Client: Which surface of the target, the PhiRv1 phage protein from Microbacteriaceae, does this minibinder cover?
The target sequence is MSSSNSPTQAKALSDVMVGVRTGDTQREAKGRRDLAEAKIAAYIERNLAVAPPLTNQQIHRLTALLRTSGGAK
The starting binder is MSPIFGEFVKVVKAQVEMYRETVKSGSPEQRREAISQIKSLLHPYRTILSMMKDLFAAKGGVDKKLEYVIEELEKLIKELEELLKILEEQS

Predicted structure:
Amino acid sequence: MSSSNSPTQAKALSDVMVGVRTGDTQREAKGRRDLAEAKIAAYIERNLAVAPPLTNQQIHRLTALLRTSGGAK
Amino acid sequence: MSPIFGEFVKVVKAQVEMYRETVKSGSPEQRREAISQIKSLLHPYRTILSMMKDLFAAKGGVDKKLEYVIEELEKLIKELEELLKILEEQS
Repeated sequence: MSSSNSPTQAKALSDVMVGVRTGDTQREAKGRRDLAEAKIAAYIERNLAVAPPLTNQQIHRLTALLRTSGGAK
Repeated sequence: MSPIFGEFVKVVKAQVEMYRETVKSGSPEQRREAISQIKSLLHPYRTILSMMKDLFAAKGGVDKKLEYVIEELEKLIKELEELLKILEEQS
């Protein structure tokens, strides 16, 4: 999994960039929090992919959650 | 809060339970392997905890779900550290 390809990270980065450019400090702050959260999730994914002793079932469940969690409401 | 945070806690809980079994009934080889594995997990898990604490602070310290995850992960990391000590004493 690549963190650079996450739609959630891309949206969070856009919120930061637009917030800074337009002086919208609430949008910028939200973007930075969302980006931090997405980076934590990506870091968890990377560490679980190499962490023993996960079963194949645990790996598949976590991978599925990562692919769908970007749309959580 | 991303649902992966809660799932991560469940995974770490499962790891702790497995290492407890190794303490109780593991072979010498299984114990040496567990020592190596726990040592490799601690730095990444402490890093994740630190990142979550930074996020919690960025949210003004107001996120009950994230607070729970942080508390659980902190406890689980301490349990891994204790299991590592026990395994090293057995080996």

Consultant: It covers a largely hydrophobic helical face bearing target Ile40, Tyr43, Ile44 and Leu48, the loop around Pro52, and part of the next helix. Target Arg33, Glu37 and Arg61 add charge at the edges. Every structure and binding change here is a prediction, not a measurement.

Client: The first trial puts valine in place of binder Phe5, which rests on target Glu37, Ile40, Ala41 and Ile44, and alanine in place of Pro44, which grazes target Tyr43 and Asn47. Does that weaken or strengthen binding?

Consultant: It weakens predicted binding greatly. Ala44 keeps the light contacts, but Val5 only brushes target Ile44. Losing the broad ring is the likelier cause.

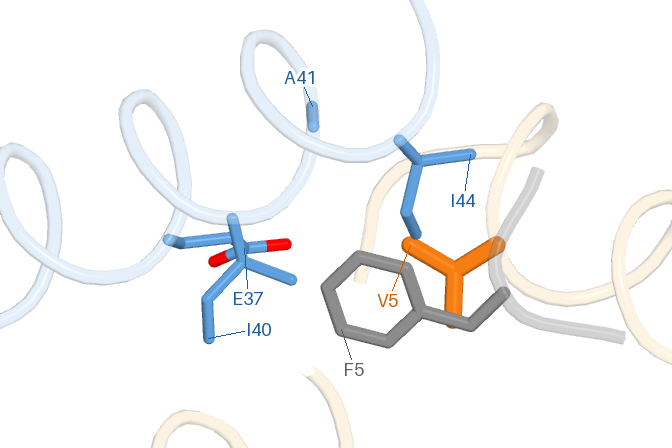
Valine in place of Phe5 near target Glu37, Ile40, Ala41 and Ile44, with the old side chain gray, the new one orange and the target blue. Throughout, dashed lines are the polar contacts of just the one model drawn; the discussion ignores those that don't recur across predictions.

Client: Is threonine in place of binder Pro3, which has no steady contact, with methionine in place of Leu55, which lies against target Arg33, Glu37 and Ile40, an improvement?

Consultant: No, it's a large predicted step backward. No reliable bound arrangement emerges, so contacts cannot explain it.

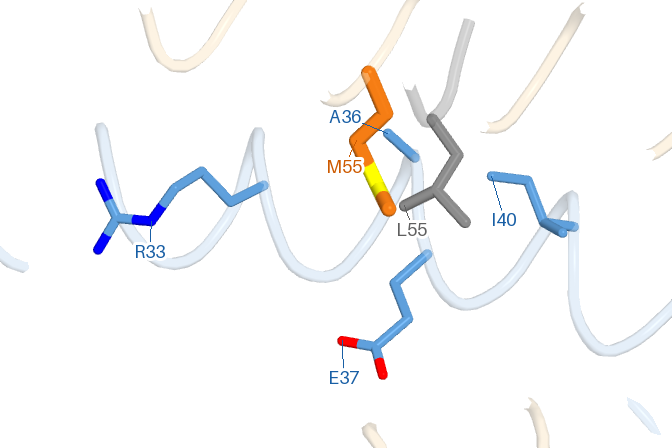
Methionine in place of Leu55, near target Arg33, Glu37 and Ile40.

Client: Take arginine in place of binder Pro3 and serine in place of Glu7, which forms a salt bridge with target Arg61 and touches Leu65. Enhancing, neutral or detrimental?

Consultant: Neutral, by prediction. Neither new residue holds a steady contact, suggesting the salt bridge is dispensable.

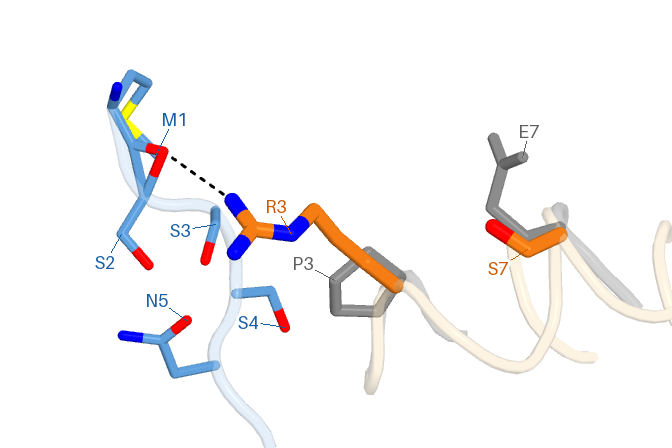
Serine in place of Glu7 and arginine in place of Pro3, with target Met1 through Asn5.

Client: What happens to complex formation with leucine in place of that same Glu7 and tyrosine in place of binder Lys10, whose positive charge sits near target Arg61?

Consultant: It is predicted to be favoured, and this becomes the parent sequence, the base for further swaps. Leu7 packs against target Leu66, while Tyr10 finds no steady partner. Added hydrophobic contact, relief of charge repulsion, or both could be responsible.

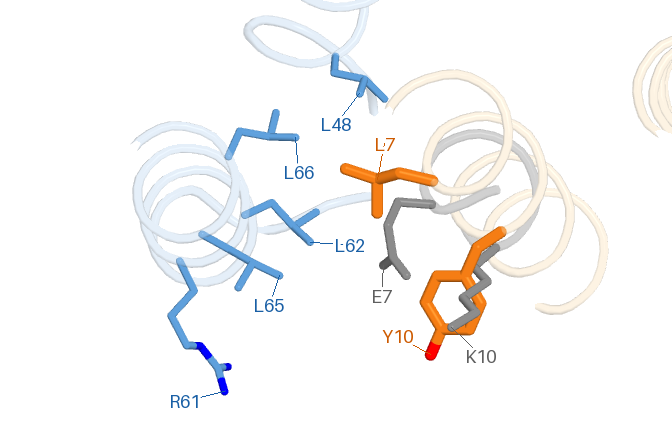
Leucine in place of Glu7 and tyrosine in place of Lys10, near target Arg61, Leu65 and Leu66.

Client: Binder Met1 grazes target Glu37, and binder Tyr19 grazes target Pro52 and Pro53. Is binding worse or better with leucine in place of Met1 and asparagine in place of Tyr19?

Consultant: Worse, as modelled. Leu1 behaves like methionine, but Asn19 loses the loop, and binder Phe8 and Gln37 lose target Leu48 and Pro52, respectively. The tyrosine may help seat the binder.

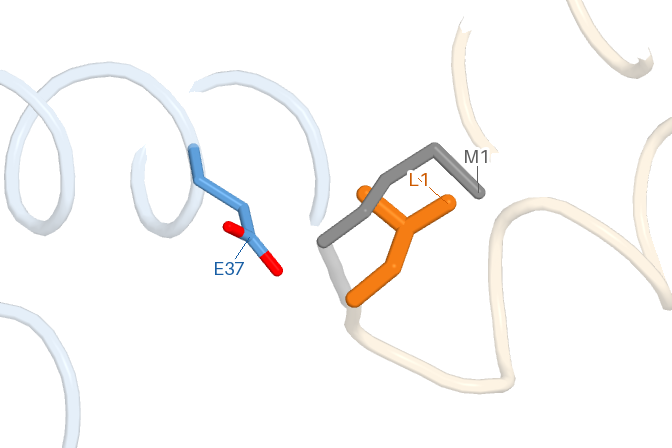
Leucine in place of Met1, beside target Glu37.

Client: Can you tell me how binding fares with glutamine in place of binder Phe5, from the hydrophobic face, and leucine in place of Met51, which touches target Ile40?

Consultant: Much worse, the prediction says. Leu51 keeps target Ile40 and adds Tyr43, but Gln5 scarcely reaches Ile40 and Ile44, and binder Ser2 loses its backbone hydrogen bond to target Glu37. A polar amide probably covers this patch poorly.

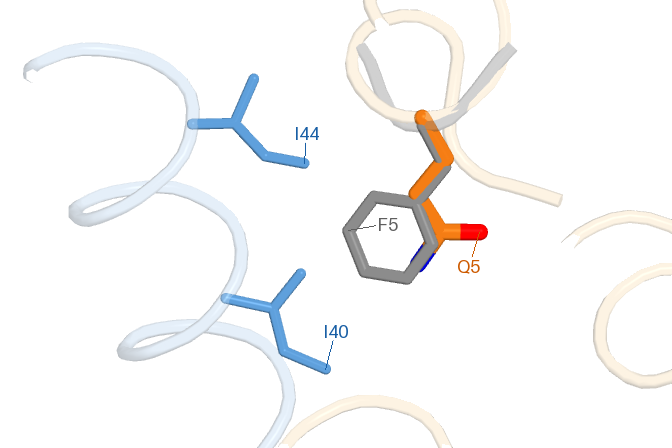
Glutamine in place of Phe5, near target Ile40 and Ile44.

Client: Does isoleucine in place of binder Val11, which touches target Leu48, weaken or strengthen binding when paired with glutamine in place of Leu55, over target Arg33, Glu37 and Ile40?

Consultant: The pair weakens computed binding. Ile11 adds target Leu62, while Gln55 trades its packing for a hydrogen bond to the backbone of target Arg33. That may be a poor exchange, though either swap could contribute.

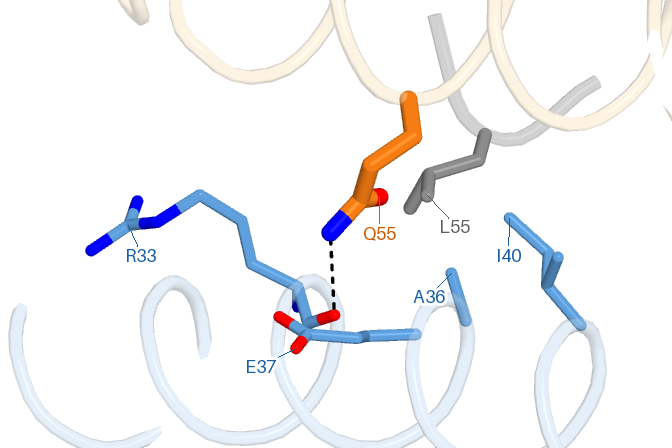
Glutamine in place of Leu55, near target Arg33, Glu37 and Ile40.

Client: Binder Phe5 and Phe8 both lie on target Ile44, and Phe8 also meets Leu48. Is histidine in place of Phe5 with lysine in place of Phe8 an improvement?

Consultant: No, predicted binding falls sharply, with no dependable placement of the binder. Burying polar or charged groups against this oily face is presumably costly.

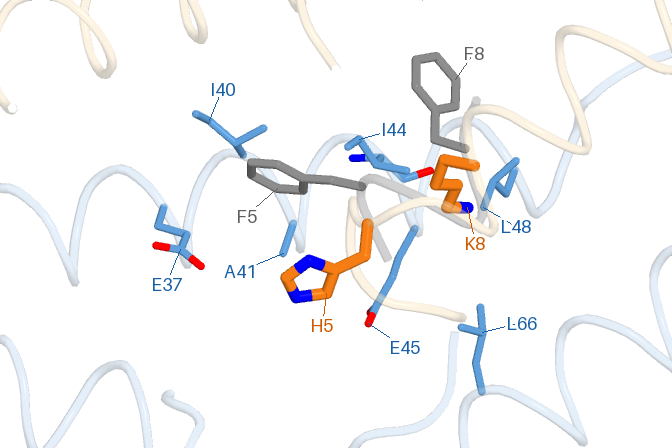
Histidine in place of Phe5 and lysine in place of Phe8, laid onto the parent's pose near target Ile40, Ile44 and Leu48.

Client: In the parent sequence, Pro3 touches target Gly71, and Ile4 touches target Ala41, Ile44, Glu45, Leu48 and Leu66. How would you classify tryptophan in place of Pro3 with asparagine in place of Ile4?

Consultant: Strongly detrimental to predicted affinity. Trp3 only skims target Ala41, and Asn4 has no lasting contact. Position 4 probably needs a nonpolar side chain.

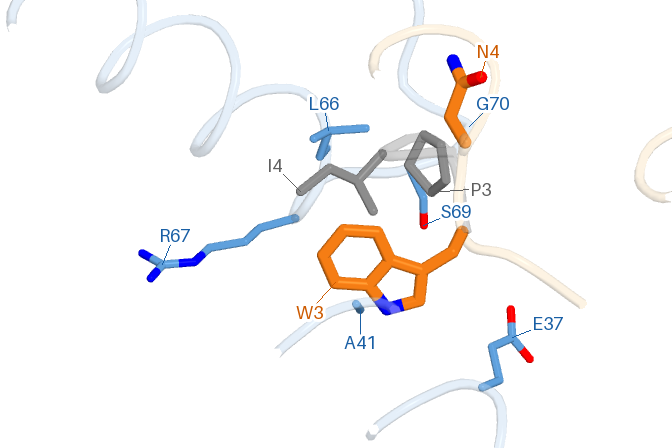
Asparagine in place of Ile4 and tryptophan in place of Pro3, near target Glu37, Ala41 and Leu66.

Client: What about complex formation with leucine in place of that Ile4 and phenylalanine in place of binder Ile48, which sits on target Tyr43 and Ile44?

Consultant: It is predicted to be heavily disfavoured. Leu4 retains only target Ala41. Phe48 adds target Asn47, but binder Thr47 loses target Tyr43. The ring may be too bulky there.

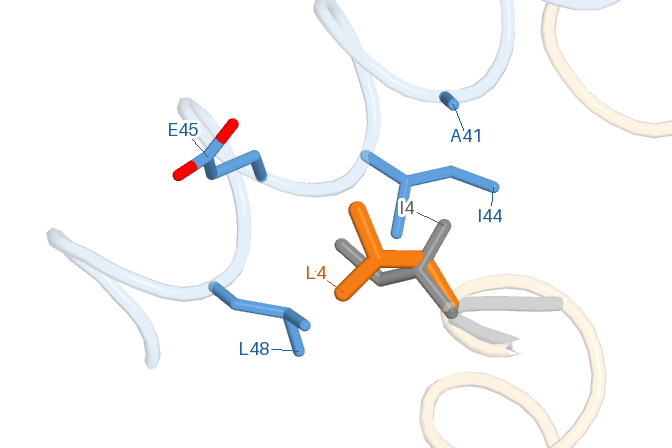
Leucine in place of Ile4, near target Ala41, Ile44, Glu45 and Leu48.

Client: Binder Met52 touches target Ile40, while binder Lys59 lies along target Arg33 and pairs with Glu37. Worse or better with tyrosine in place of Met52 and arginine in place of Lys59?

Consultant: Worse, by prediction. Tyr52 adds target Ile44, and Arg59 keeps the salt bridge but leaves Arg33. These contacts offer no clear explanation.

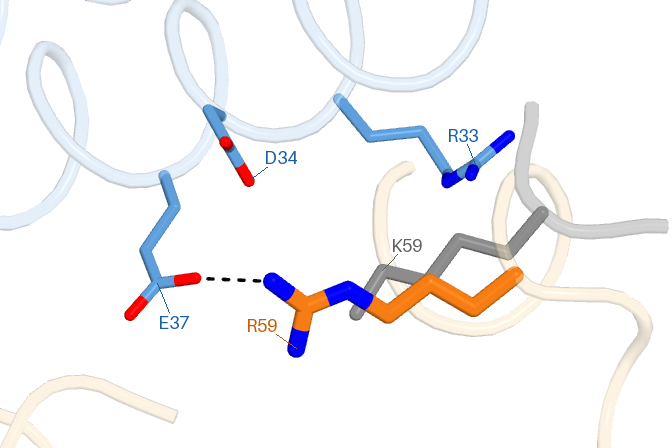
Arginine in place of Lys59, near target Arg33, Asp34 and Glu37.

Client: Can you tell me whether binding gets worse or better with leucine in place of binder Ile4 again, now with glutamate in place of Gln37, which touches target Pro52?

Consultant: Most likely neither, as modelled. Glu37 of the binder keeps that proline contact, Leu4 again holds only target Ala41, and binder Lys59 loses its salt bridge. Leucine seems tolerable here, which points to Phe48 in the earlier pairing.

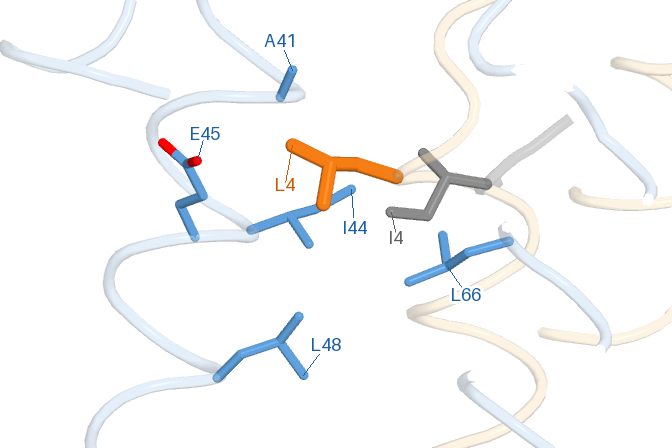
Leucine in place of Ile4, near target Ala41, Ile44, Leu48 and Leu66.

Client: Do valine in place of binder Pro3, beside target Gly71, and glutamate in place of Leu55, over target Arg33, Glu37 and Ile40, weaken or strengthen binding?

Consultant: They weaken it greatly in the prediction. Val3 brushes target Leu66. Glu55 keeps target Ile40 but sits near the negative Glu37, whose salt bridge to binder Lys59 disappears. Repulsion plausibly compounds the lost packing.

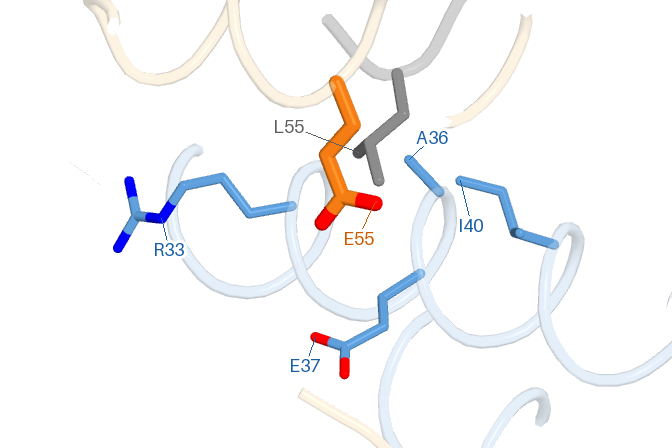
Glutamate in place of Leu55, near target Arg33, Glu37 and Ile40.

Client: Is tyrosine in place of binder Phe8 with phenylalanine in place of Ile48, both neighbours of target Ile44, an improvement on the parent sequence?

Consultant: No, it's a major predicted setback, without a trustworthy bound structure. Phe48 may again crowd the interface, but the added hydroxyl could also hurt.

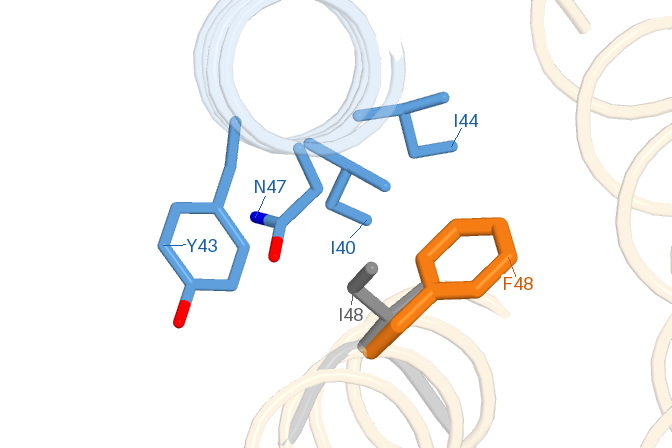
Phenylalanine in place of Ile48, laid onto the parent's pose near target Tyr43, Ile44 and Asn47.

Client: How would you classify leucine in place of binder Gly6, which has no steady contact, with valine in place of Met18, which touches target Pro53?

Consultant: Enhancing, by prediction, and this becomes the parent sequence. Leu6 reaches target Leu66, Val18 keeps Pro53, and binder Leu7 gains target Leu48, Leu62 and Thr63. Leucine favours a helix more than glycine does and may extend the hydrophobic contact, though neither swap is tested alone.

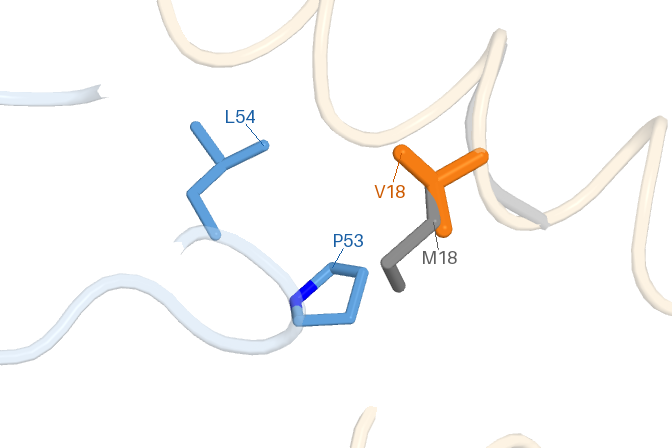
Valine in place of Met18, near target Pro53 and Leu54.

Client: Binder Tyr19 now hydrogen-bonds to the backbone of target Pro52 and rests on Pro53, while binder Met1 still grazes target Glu37. What do histidine in place of Met1 and valine in place of Tyr19 do to complex formation?

Consultant: It is predicted to be strongly disfavoured. His1 changes little, but Val19 loses the loop, and binder Leu7 leaves target Leu48 and Thr63. New contacts, including a salt bridge from binder Glu17 to target Arg61, apparently cannot make up for tyrosine's ring and hydroxyl.

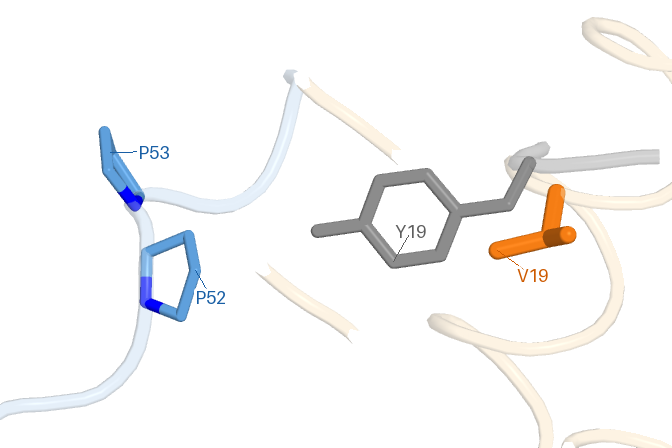
Valine in place of Tyr19, near target Pro52 and Pro53.

Client: Binder Gln15 also hydrogen-bonds to the backbone of target Pro52, and touches Pro53 and Leu54. Worse or better with isoleucine in place of Gln15 and leucine in place of binder Ile48, on target Tyr43 and Ile44?

Consultant: Worse, as computed. Leu48 of the binder keeps both partners, but Ile15 holds only target Leu54, and binder Tyr19 loses its hydrogen bond too. The loop's backbone seems to need polar partners.

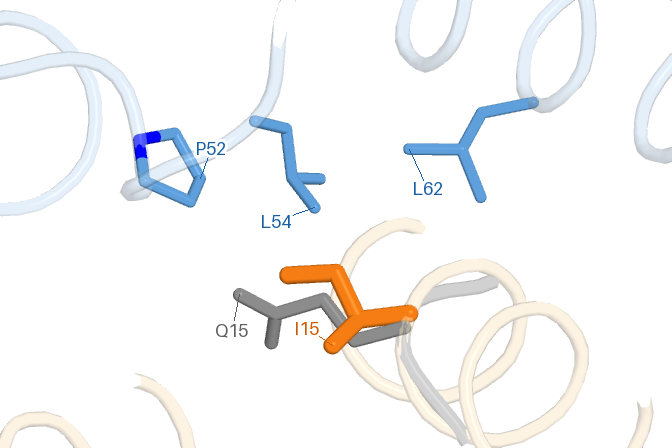
Isoleucine in place of Gln15, near target Pro52, Leu54 and Leu62.

Client: Can you tell me how binding fares with isoleucine in place of binder Val11, on target Leu48, and tyrosine in place of Gln37, on target Pro52?

Consultant: Far worse, most likely, going by the prediction. Both keep their partners, yet binder Leu7 loses target Leu48 and Thr63, and binder Ala14 loses target Leu54. Extra bulk at either site may shift the binder's first helix.

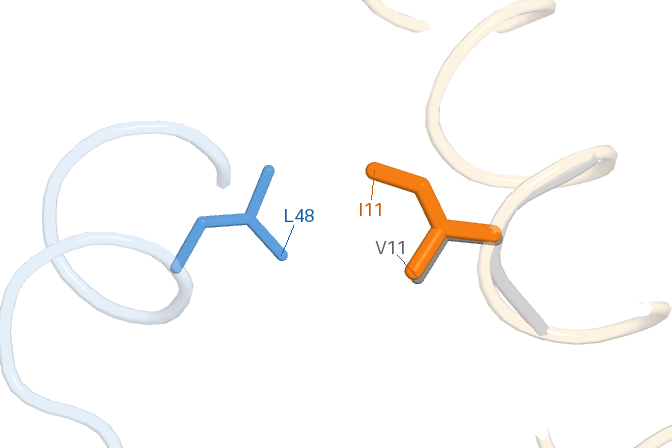
Isoleucine in place of Val11, beside target Leu48.

Client: Binder Leu7 nestles among target Leu48, Leu62, Thr63 and Leu66, and Tyr19 holds the proline loop. Does histidine in place of Leu7 with tryptophan in place of Tyr19 weaken or strengthen binding?

Consultant: It weakens predicted binding. His7 only skims target Leu48 and Leu62, Trp19 merely brushes target Gln58, and binder Gln15 loses its hydrogen bond. Both the hydrophobic packing and the hold on the loop appear to suffer.

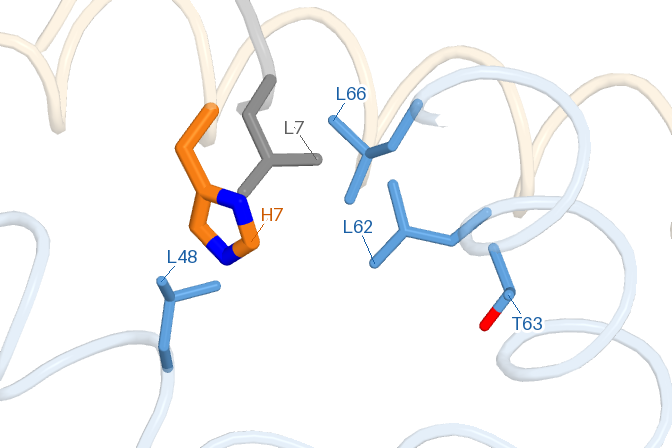
Histidine in place of Leu7, near target Leu48, Leu62, Thr63 and Leu66.

Client: Which design comes out best overall?

Consultant: The one with leucine in place of both Gly6 and Glu7, tyrosine in place of Lys10 and valine in place of Met18. It is predicted to bind far better than the start, with a confidently modelled interface.
Its sequence is MSPIFLLFVYVVKAQVEVYRETVKSGSPEQRREAISQIKSLLHPYRTILSMMKDLFAAKGGVDKKLEYVIEELEKLIKELEELLKILEEQS

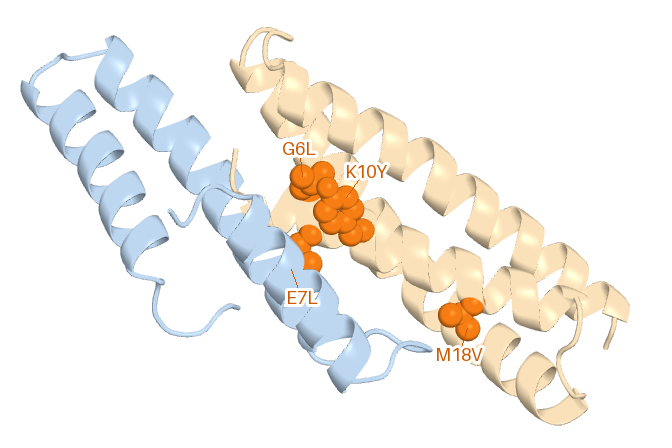
The final complex, with the target pale blue, the binder pale orange and the changed side chains as orange spheres.

Client: What does this target want from a binder?

Consultant: The predictions favour nonpolar coverage of target Ile40, Ile44 and Leu48 by binder Phe5, Phe8, Val11, Ile48 and isoleucine or leucine at position 4. They favour binder leucines at 6 and 7 toward target Leu66, and Leu55 beside target Arg33 and Glu37. At the target's proline loop, they favour binder Gln15 and Tyr19 hydrogen-bonding to the backbone.

Since swaps come in pairs, individual effects are inferred. Still, the predictions argue against polar groups at binder positions 4, 5, 7 and 8, shrinking Phe5, replacing Tyr19, added bulk at 11 or 48, and negative charge at 55.